Researcher: What is the target?

Modeller: It is an SRPBCC family protein from Psychromonas, possibly just one domain of it. The site combines a helix face with neighbouring loops and strand residues.

Researcher: The target sequence is: MHTTNQAKVIHASVDQVWNRIHDFHRLDWAPNVIEKVDKIGNLAGNVPGAKRLLNGAFAETLLSLDEVNHQFKYSLDEGPSPISSHEVSNYIGTVQLNETGDGETEIVWTSSWEAKSDDAVEFCHGIYVALMGDLDNSFH

The starting design, a 67-residue minibinder, is: NEEKEKKREIKIIMAAIKIAEMLIKYFEDEKKKANGKNSPDASRYINFLKSFKDRLQRALQELLQQQ

Structure prediction before any mutation:
Amino acid sequence: MHTTNQAKVIHASVDQVWNRIHDFHRLDWAPNVIEKVDKIGNLAGNVPGAKRLLNGAFAETLLSLDEVNHQFKYSLDEGPSPISSHEVSNYIGTVQLNETGDGETEIVWTSSWEAKSDDAVEFCHGIYVALMGDLDNSFH
Amino acid sequence: NEEKEKKREIKIIMAAIKIAEMLIKYFEDEKKKANGKNSPDASRYINFLKSFKDRLQRALQELLQQQ
């Protein structure tokens, strides 16, 4: 099993951050990473089973969304090397928001997968770091 | 079939190359904002991304030459 775990303090309240990110089909908050989002199927972006295609390459499915605890989980169903469906399996991403003592937000973005090699670890970590950086920047 | 799968893989590799280019620009811009001070993580990710992009470009060339 391979994993990533990265966290960042976002300079906005948990409710503000959740409102920005809880729609699986809306990623306009991450312009340096996400060029386009294609909604696949008819489910709304807060409904488990919702599907998205990011940048024409990352196919993902929303697995769970918890409005009370500010957490969602998704699967990566297809992607480029080193995270294609031929190289990794059971890729699960988890986004968890926690309130800080200062009324800001800690976002914890983790993922796990099975693979024969660890080639995907640094690739995925860098993407999540950039996503979280874009998220904080979106609150100026 | 095999031709349809090859065309799909080419599209995925091209998208991955574009993402690597976007991320390199992002982390290079972050280094500039730090006014010459940078995170060792940012520099390491840029080097990784450049190497990753080179591997993807080679893989793309191989797929295009199999025609």
């Amino acid at each position: 099993m391979h994993t990533t775990n990265q966290a960042k303090v976002i300079h906005a309240s948990v409710d503000q951050v959740w409102n920005r990110i809880h729609d699986f089909h809306r990623l306009d908050w991450a312009p340096n990473v996400i060029e386009k989002v294609d909604k696949i199927g008819n489910l709304a972006g807060n409904v488990p089973g919702a599907k998205r295609l990011l940048n024409g390459a990352f196919a993902e499915t929303l697995l769970s969304l918890d409005e009370v605890n500010h957490q969602f989980k998704y699967s990566l169903d297809e992607g480029p090397s080193p995270i294609s469906s031929h190289e990794v399996s059971n890729y699960i991403g988890t986004v968890q928001l926690n309130e800080t003592g200062d009324g800001e937000t800690e976002i914890v973005w983790t993922s796990s997968w099975e693979a024969k090699s660890d080639d995907a670890v640094e690739f995925c970590h860098g993407i999540y770091v950039a996503l979280m950086g874009d998220l904080d920047n979106s609150f100026h | 079939n095999e031709e349809k799968e090859k065309k799909r893989e080419i599209k995925i590799i091209m998208a991955a190359i574009k993402i690597a280019e976007m991320l390199i620009k992002y982390f290079e811009d972050e280094k500039k904002k730090a006014n010459g001070k940078n995170s060792p993580d940012a520099s390491r990710y840029i080097n990784f991304l450049k190497s990753f992009k080179d591997r993807l470009q080679r893989a793309l060339q191989e797929l295009l030459q199999q025609q």

How do they meet?

Modeller: The binder's first helix reaches the target's loops around V33, N55 and P80, and the target helix around I127. Its second helix lies against the target's E122, F123 and G126. All structures and changes in binding here are predictions, not measurements.

Researcher: We begin with A to L at position 16 and Y to W at position 45. The binder's A16 touches the target's P80, and Y45 rests on G126. What happens?

Modeller: Predicted binding is far weaker, with no reliable pose, so both changes are dropped. Either larger side chain might crowd the interface, but this round cannot separate them.

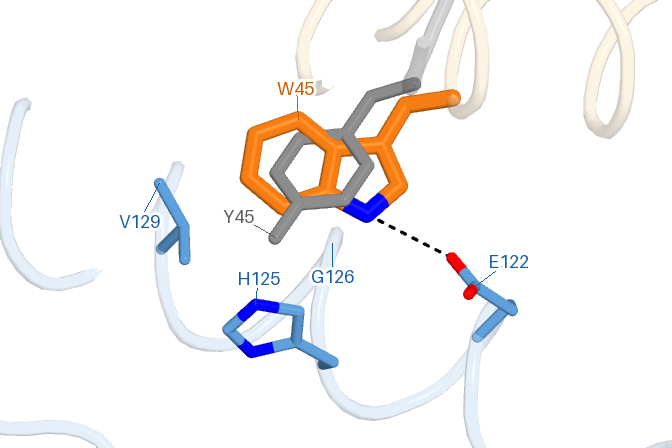
Y to W at position 45 near the target's E122, H125, G126 and V129, with the old side chain gray, the new orange and target residues blue. Dashes in these pictures mark polar contacts in a single prediction; the text counts only contacts that most of the models share.

Researcher: What about Y to L at position 26, where the ring meets the target's N32 and A130?

Modeller: The predicted effect is strongly negative, and no convincing complex forms. Leucine probably cannot span loop and helix as the ring does. Y26 stays.

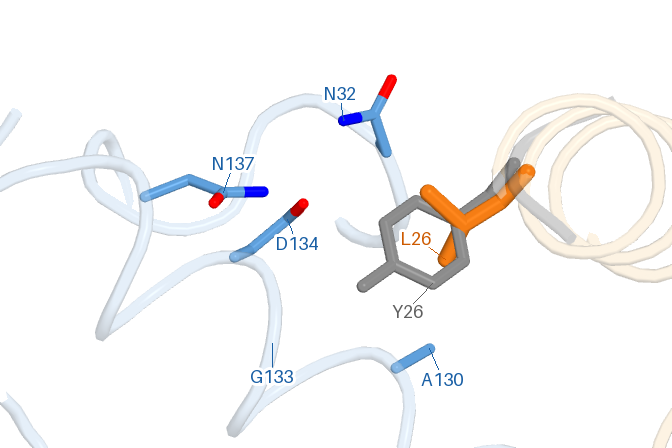
Y to L at position 26, with the target's N32, A130 and G133.

Researcher: And Y to M at position 45, over the target's G126?

Modeller: The modelled interaction gets much stronger, making this the best design so far. M45 touches the target's E122 as well as G126. Glycine leaves a shallow patch on a helix, which a flexible chain may fit better than a rigid ring.

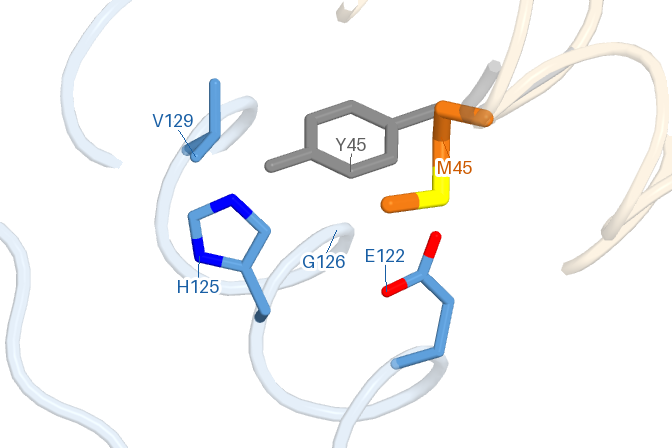
Y to M at position 45, with the target's E122, G126 and V129.

Researcher: Building on that, how does L to V at position 23 fare? The leucine contacts the target's I127.

Modeller: It ranks worse, so L23 remains. Valine meets the target's A130 instead, and the binder's Y26 picks up G133. The shorter chain apparently cannot reach I127.

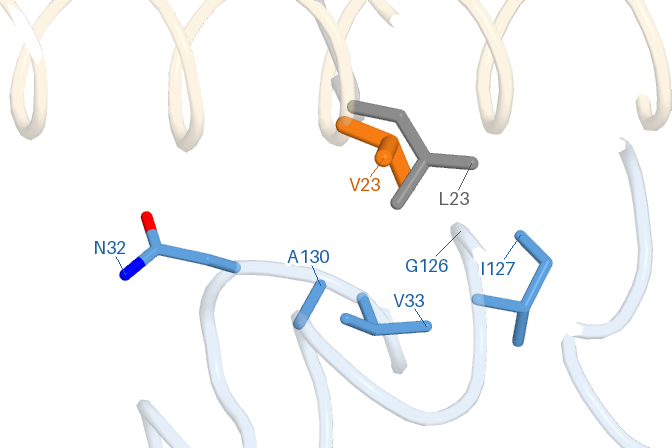
L to V at position 23, with the target's I127 and A130.

Researcher: Next is F to T at position 27, whose ring covers the target's G126 and V129.

Modeller: This is predicted to weaken binding greatly, and is discarded. Threonine makes no lasting contact, and although the binder's L23 gains G126, Y26 loses the target's N32. A small polar residue likely leaves this hydrophobic patch uncovered.

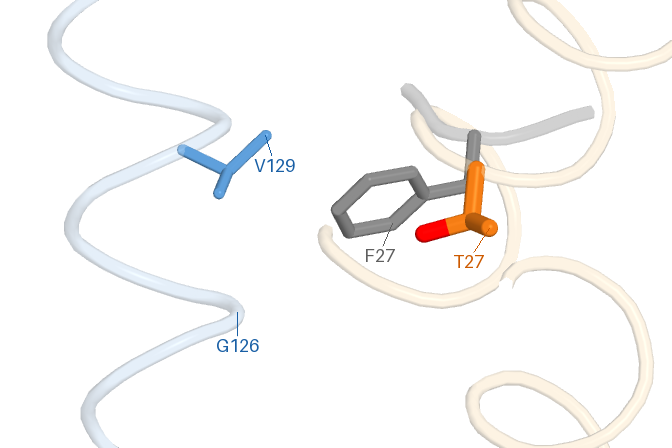
F to T at position 27, with the target's G126 and V129.

Researcher: What of M to Y at position 22, which lies against the target's N32, V33 and E35?

Modeller: Predicted binding is weaker, so methionine stays. Tyrosine keeps N32 and V33 but loses E35. The binder's I19, L23 and Y26 gain contacts on the target helix, while Y26 loses N32, suggesting that the ring nudges the binder away from the loop.

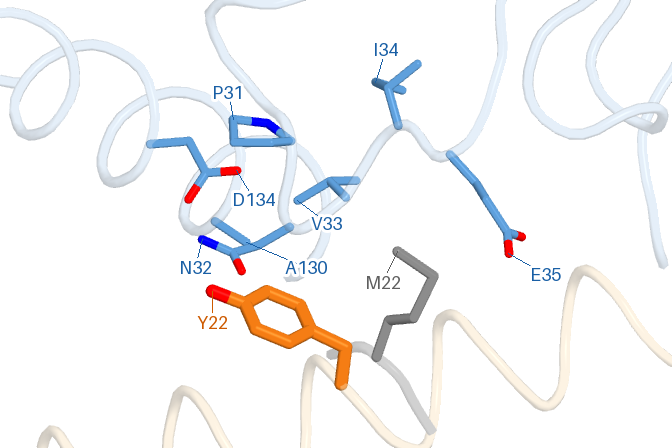
M to Y at position 22, with the target's N32, V33 and E35.

Researcher: And I to T at position 19, beside the target's N55 and F58?

Modeller: It ranks about the same, and I19 is retained. Threonine still touches F58 and hydrogen-bonds to N55, perhaps compensating for its smaller hydrophobic surface.

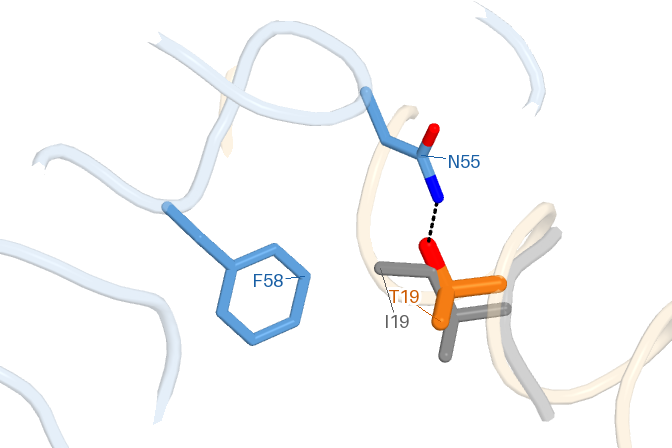
I to T at position 19, with the target's N55 and F58.

Researcher: Now take A to Y at position 15 with M to A at position 22. A15 only grazes the target's N55 and A57, while M22 contacts N32, V33 and E35.

Modeller: The pair ranks far worse and gives no dependable pose, so neither is kept. Crowding at 15, lost packing at 22, or both could be responsible.

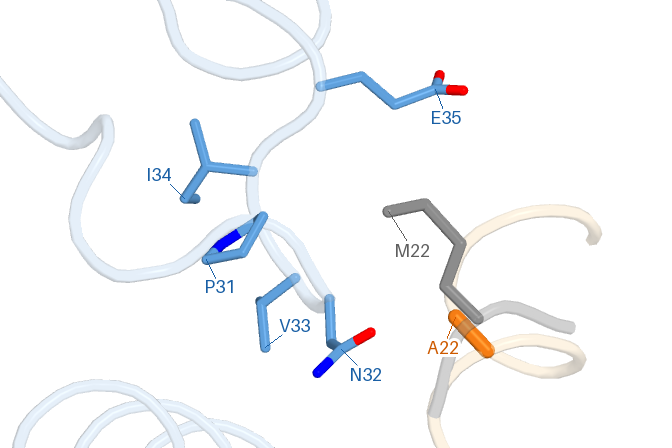
M to A at position 22, with the target's N32, V33 and E35.

Researcher: How about F to W at position 48, against the target's E122 and F123?

Modeller: The predicted effect is neutral, and phenylalanine stays. Tryptophan touches the same residues, so its extra bulk seems tolerated but unused.

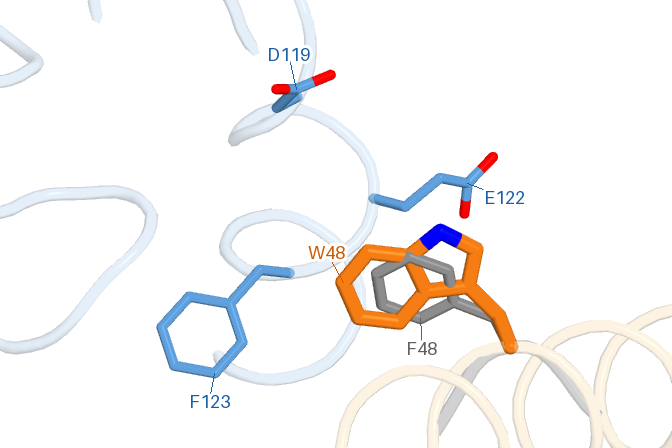
F to W at position 48, with the target's E122 and F123.

Researcher: What if I to V at position 19 accompanies M to F at position 22? I19 meets the target's N55 and F58, and M22 the loop around V33.

Modeller: The modelled interaction gets much weaker, the pose becomes uncertain, and both are dropped. A poorly fitting ring at 22 would agree with the tyrosine result, though valine may contribute.

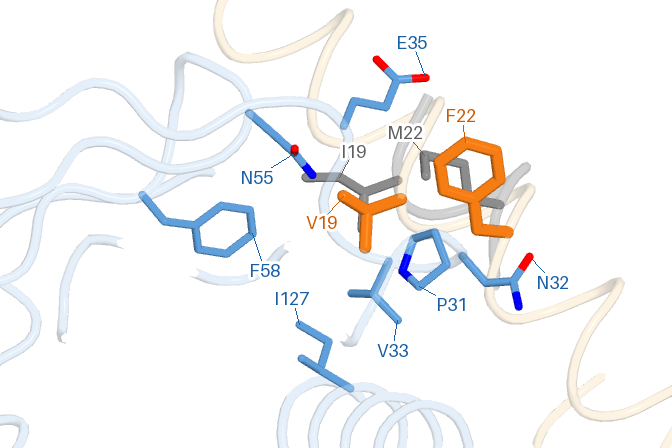
M to F at position 22 and I to V at position 19, with the target's V33, E35, N55 and F58.

Researcher: And E to K at position 2, which has no stable contact with the target?

Modeller: Predicted binding is essentially unchanged, so E2 remains. Lysine makes no contact either, and is probably too distant for the reversed charge to matter.

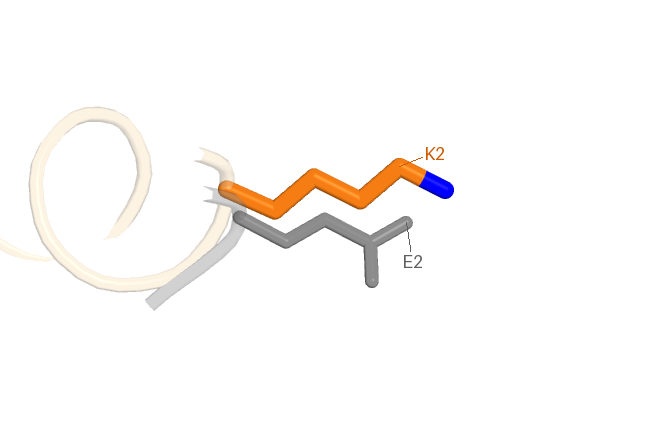
E to K at position 2, with no target residue close enough to draw.

Researcher: What does F to W at position 52 do? That ring sits against the target's S81, P82 and F123.

Modeller: The predicted effect is negative, and F52 stays. Tryptophan keeps P82 and F123 and hydrogen-bonds to the backbone of S81. The larger ring may fit this corner less well, despite that bond.

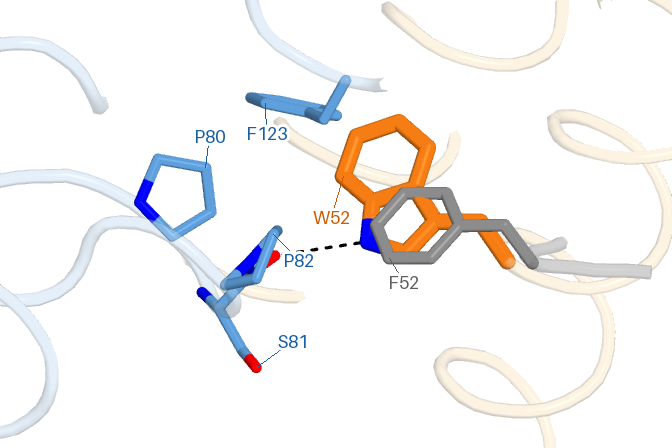
F to W at position 52, with the target's S81, P82 and F123.

Researcher: Consider K to R at position 18 with F to Y at position 48. K18 forms a salt bridge with the target's E35, and F48 touches E122 and F123.

Modeller: Together they are predicted to strengthen binding, and both enter the best design so far. The contacts are unchanged, so they don't explain the gain. Arginine might pair better with glutamate, or tyrosine's hydroxyl might suit the polar surroundings, but neither change is isolated.

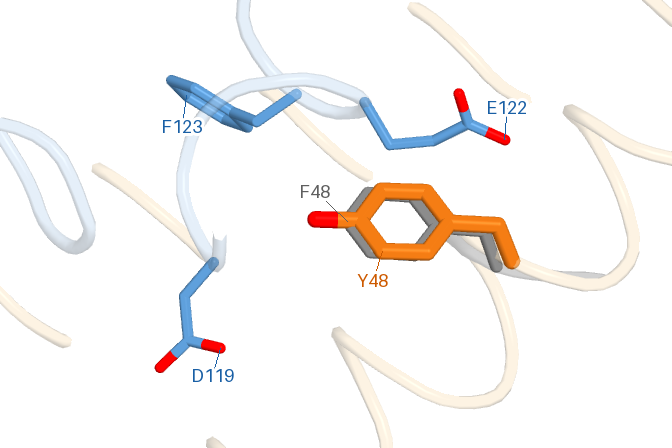
F to Y at position 48, with the target's D119, E122 and F123.

Researcher: From there, what about A to V at position 16 and R to S at position 18? A16 touches the target's P80, and R18 pairs with E35.

Modeller: That ranks worse, and neither is carried forward. Valine adds the target's F123, serine trades the salt bridge for a hydrogen bond to E35, and the binder's Y26 loses N32. The lost charge pairing or crowding at 16 could explain it.

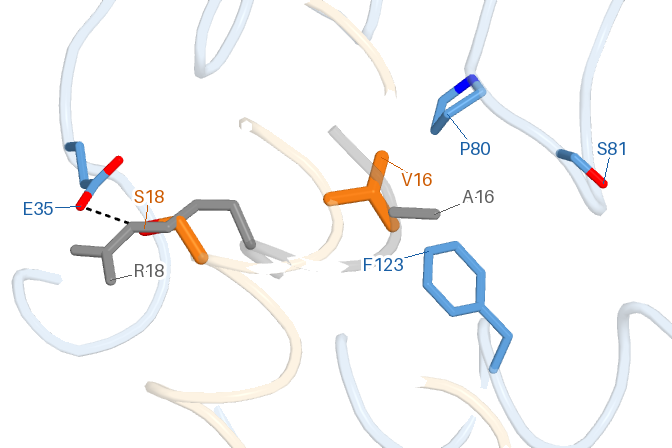
A to V at position 16 and R to S at position 18, with the target's E35, P80 and F123.

Researcher: And I to M at position 12, which also touches the target's P80?

Modeller: Predicted binding is stronger, so M12 joins the best design so far. It reaches the target's A57 and G79 as well as P80, and the binder's R8 regains the salt bridge with E78 that it has in the starting design. The longer, unbranched chain probably settles further between strand and loop.

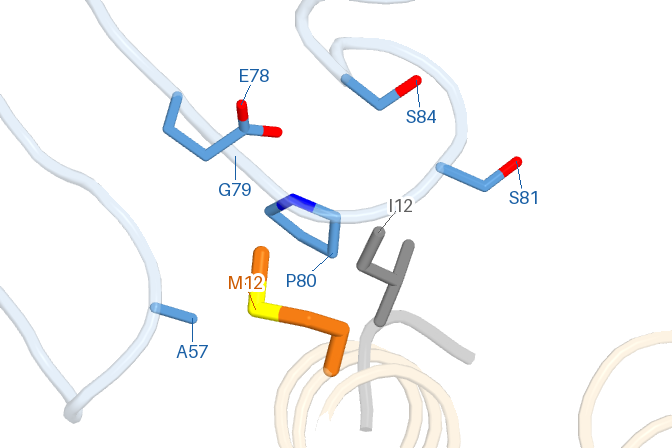
I to M at position 12, with the target's A57, E78, G79 and P80.

Researcher: What happens with R to H at position 8, the partner of the target's E78?

Modeller: The modelled interaction hardly changes, and R8 is retained. Histidine holds no steady contact, which suggests that this salt bridge contributes little.

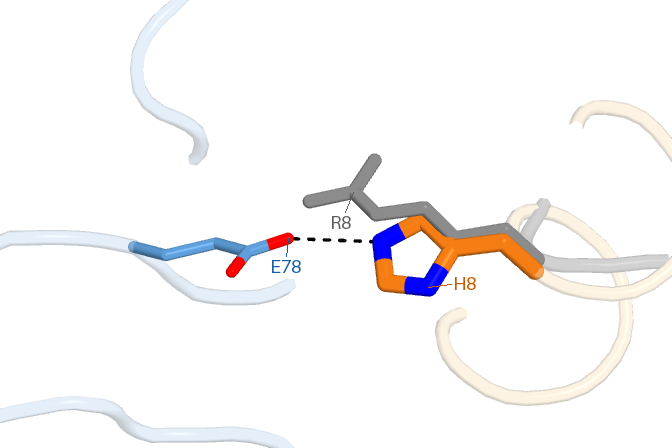
R to H at position 8, with the target's E78.

Researcher: And L to F at position 49, where leucine makes no consistent target contact?

Modeller: It ranks about level, so L49 stays. Phenylalanine reaches the target's F123 and G126, but neighbouring binder residues already touch both, perhaps leaving little to gain.

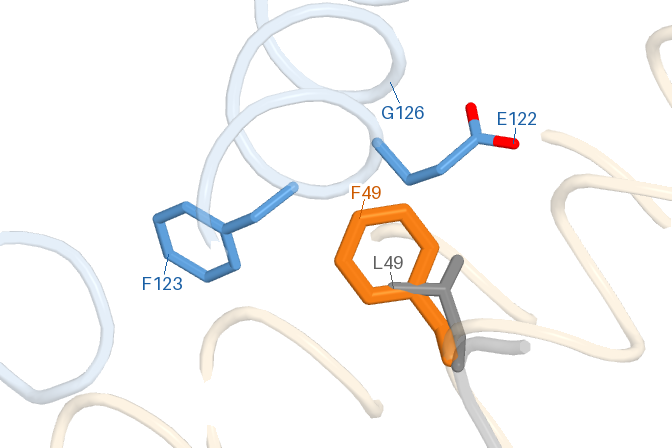
L to F at position 49, with the target's E122, F123 and G126.

Researcher: Which design is best overall?

Modeller: The one carrying M12, R18, M45 and Y48. It ranks far better than the start, with a confidently predicted interface. Its sequence is: NEEKEKKREIKMIMAAIRIAEMLIKYFEDEKKKANGKNSPDASRMINYLKSFKDRLQRALQELLQQQ

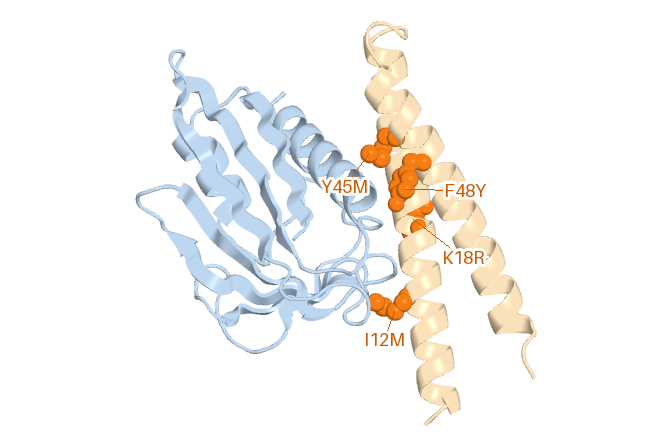
The final complex, with the target pale blue, the binder pale orange and side chains that differ from the start as orange spheres.

Researcher: So what does this target want from a binder?

Modeller: The predictions favor closely fitted hydrophobic side chains. Along the target helix, that means the binder's flexible M45 over G126, L23 reaching I127, F27 covering V129, and Y26 spanning A130 and the loop residue N32. Position 48 accepts various aromatic rings against E122 and F123, while 52 prefers phenylalanine to tryptophan.

At the target's loops, they favor methionine at binder positions 12 and 22, near P80 and V33 respectively. A small residue at 16 and a positive charge at 18, facing E35, also look preferable, though that evidence comes only from paired changes. Position 19 tolerates threonine, and the salt bridge from 8 seems dispensable.

Avoid shrinking 23, 26 or 27, or putting a ring at 22. An added contact or hydrogen bond does not by itself mean stronger predicted binding.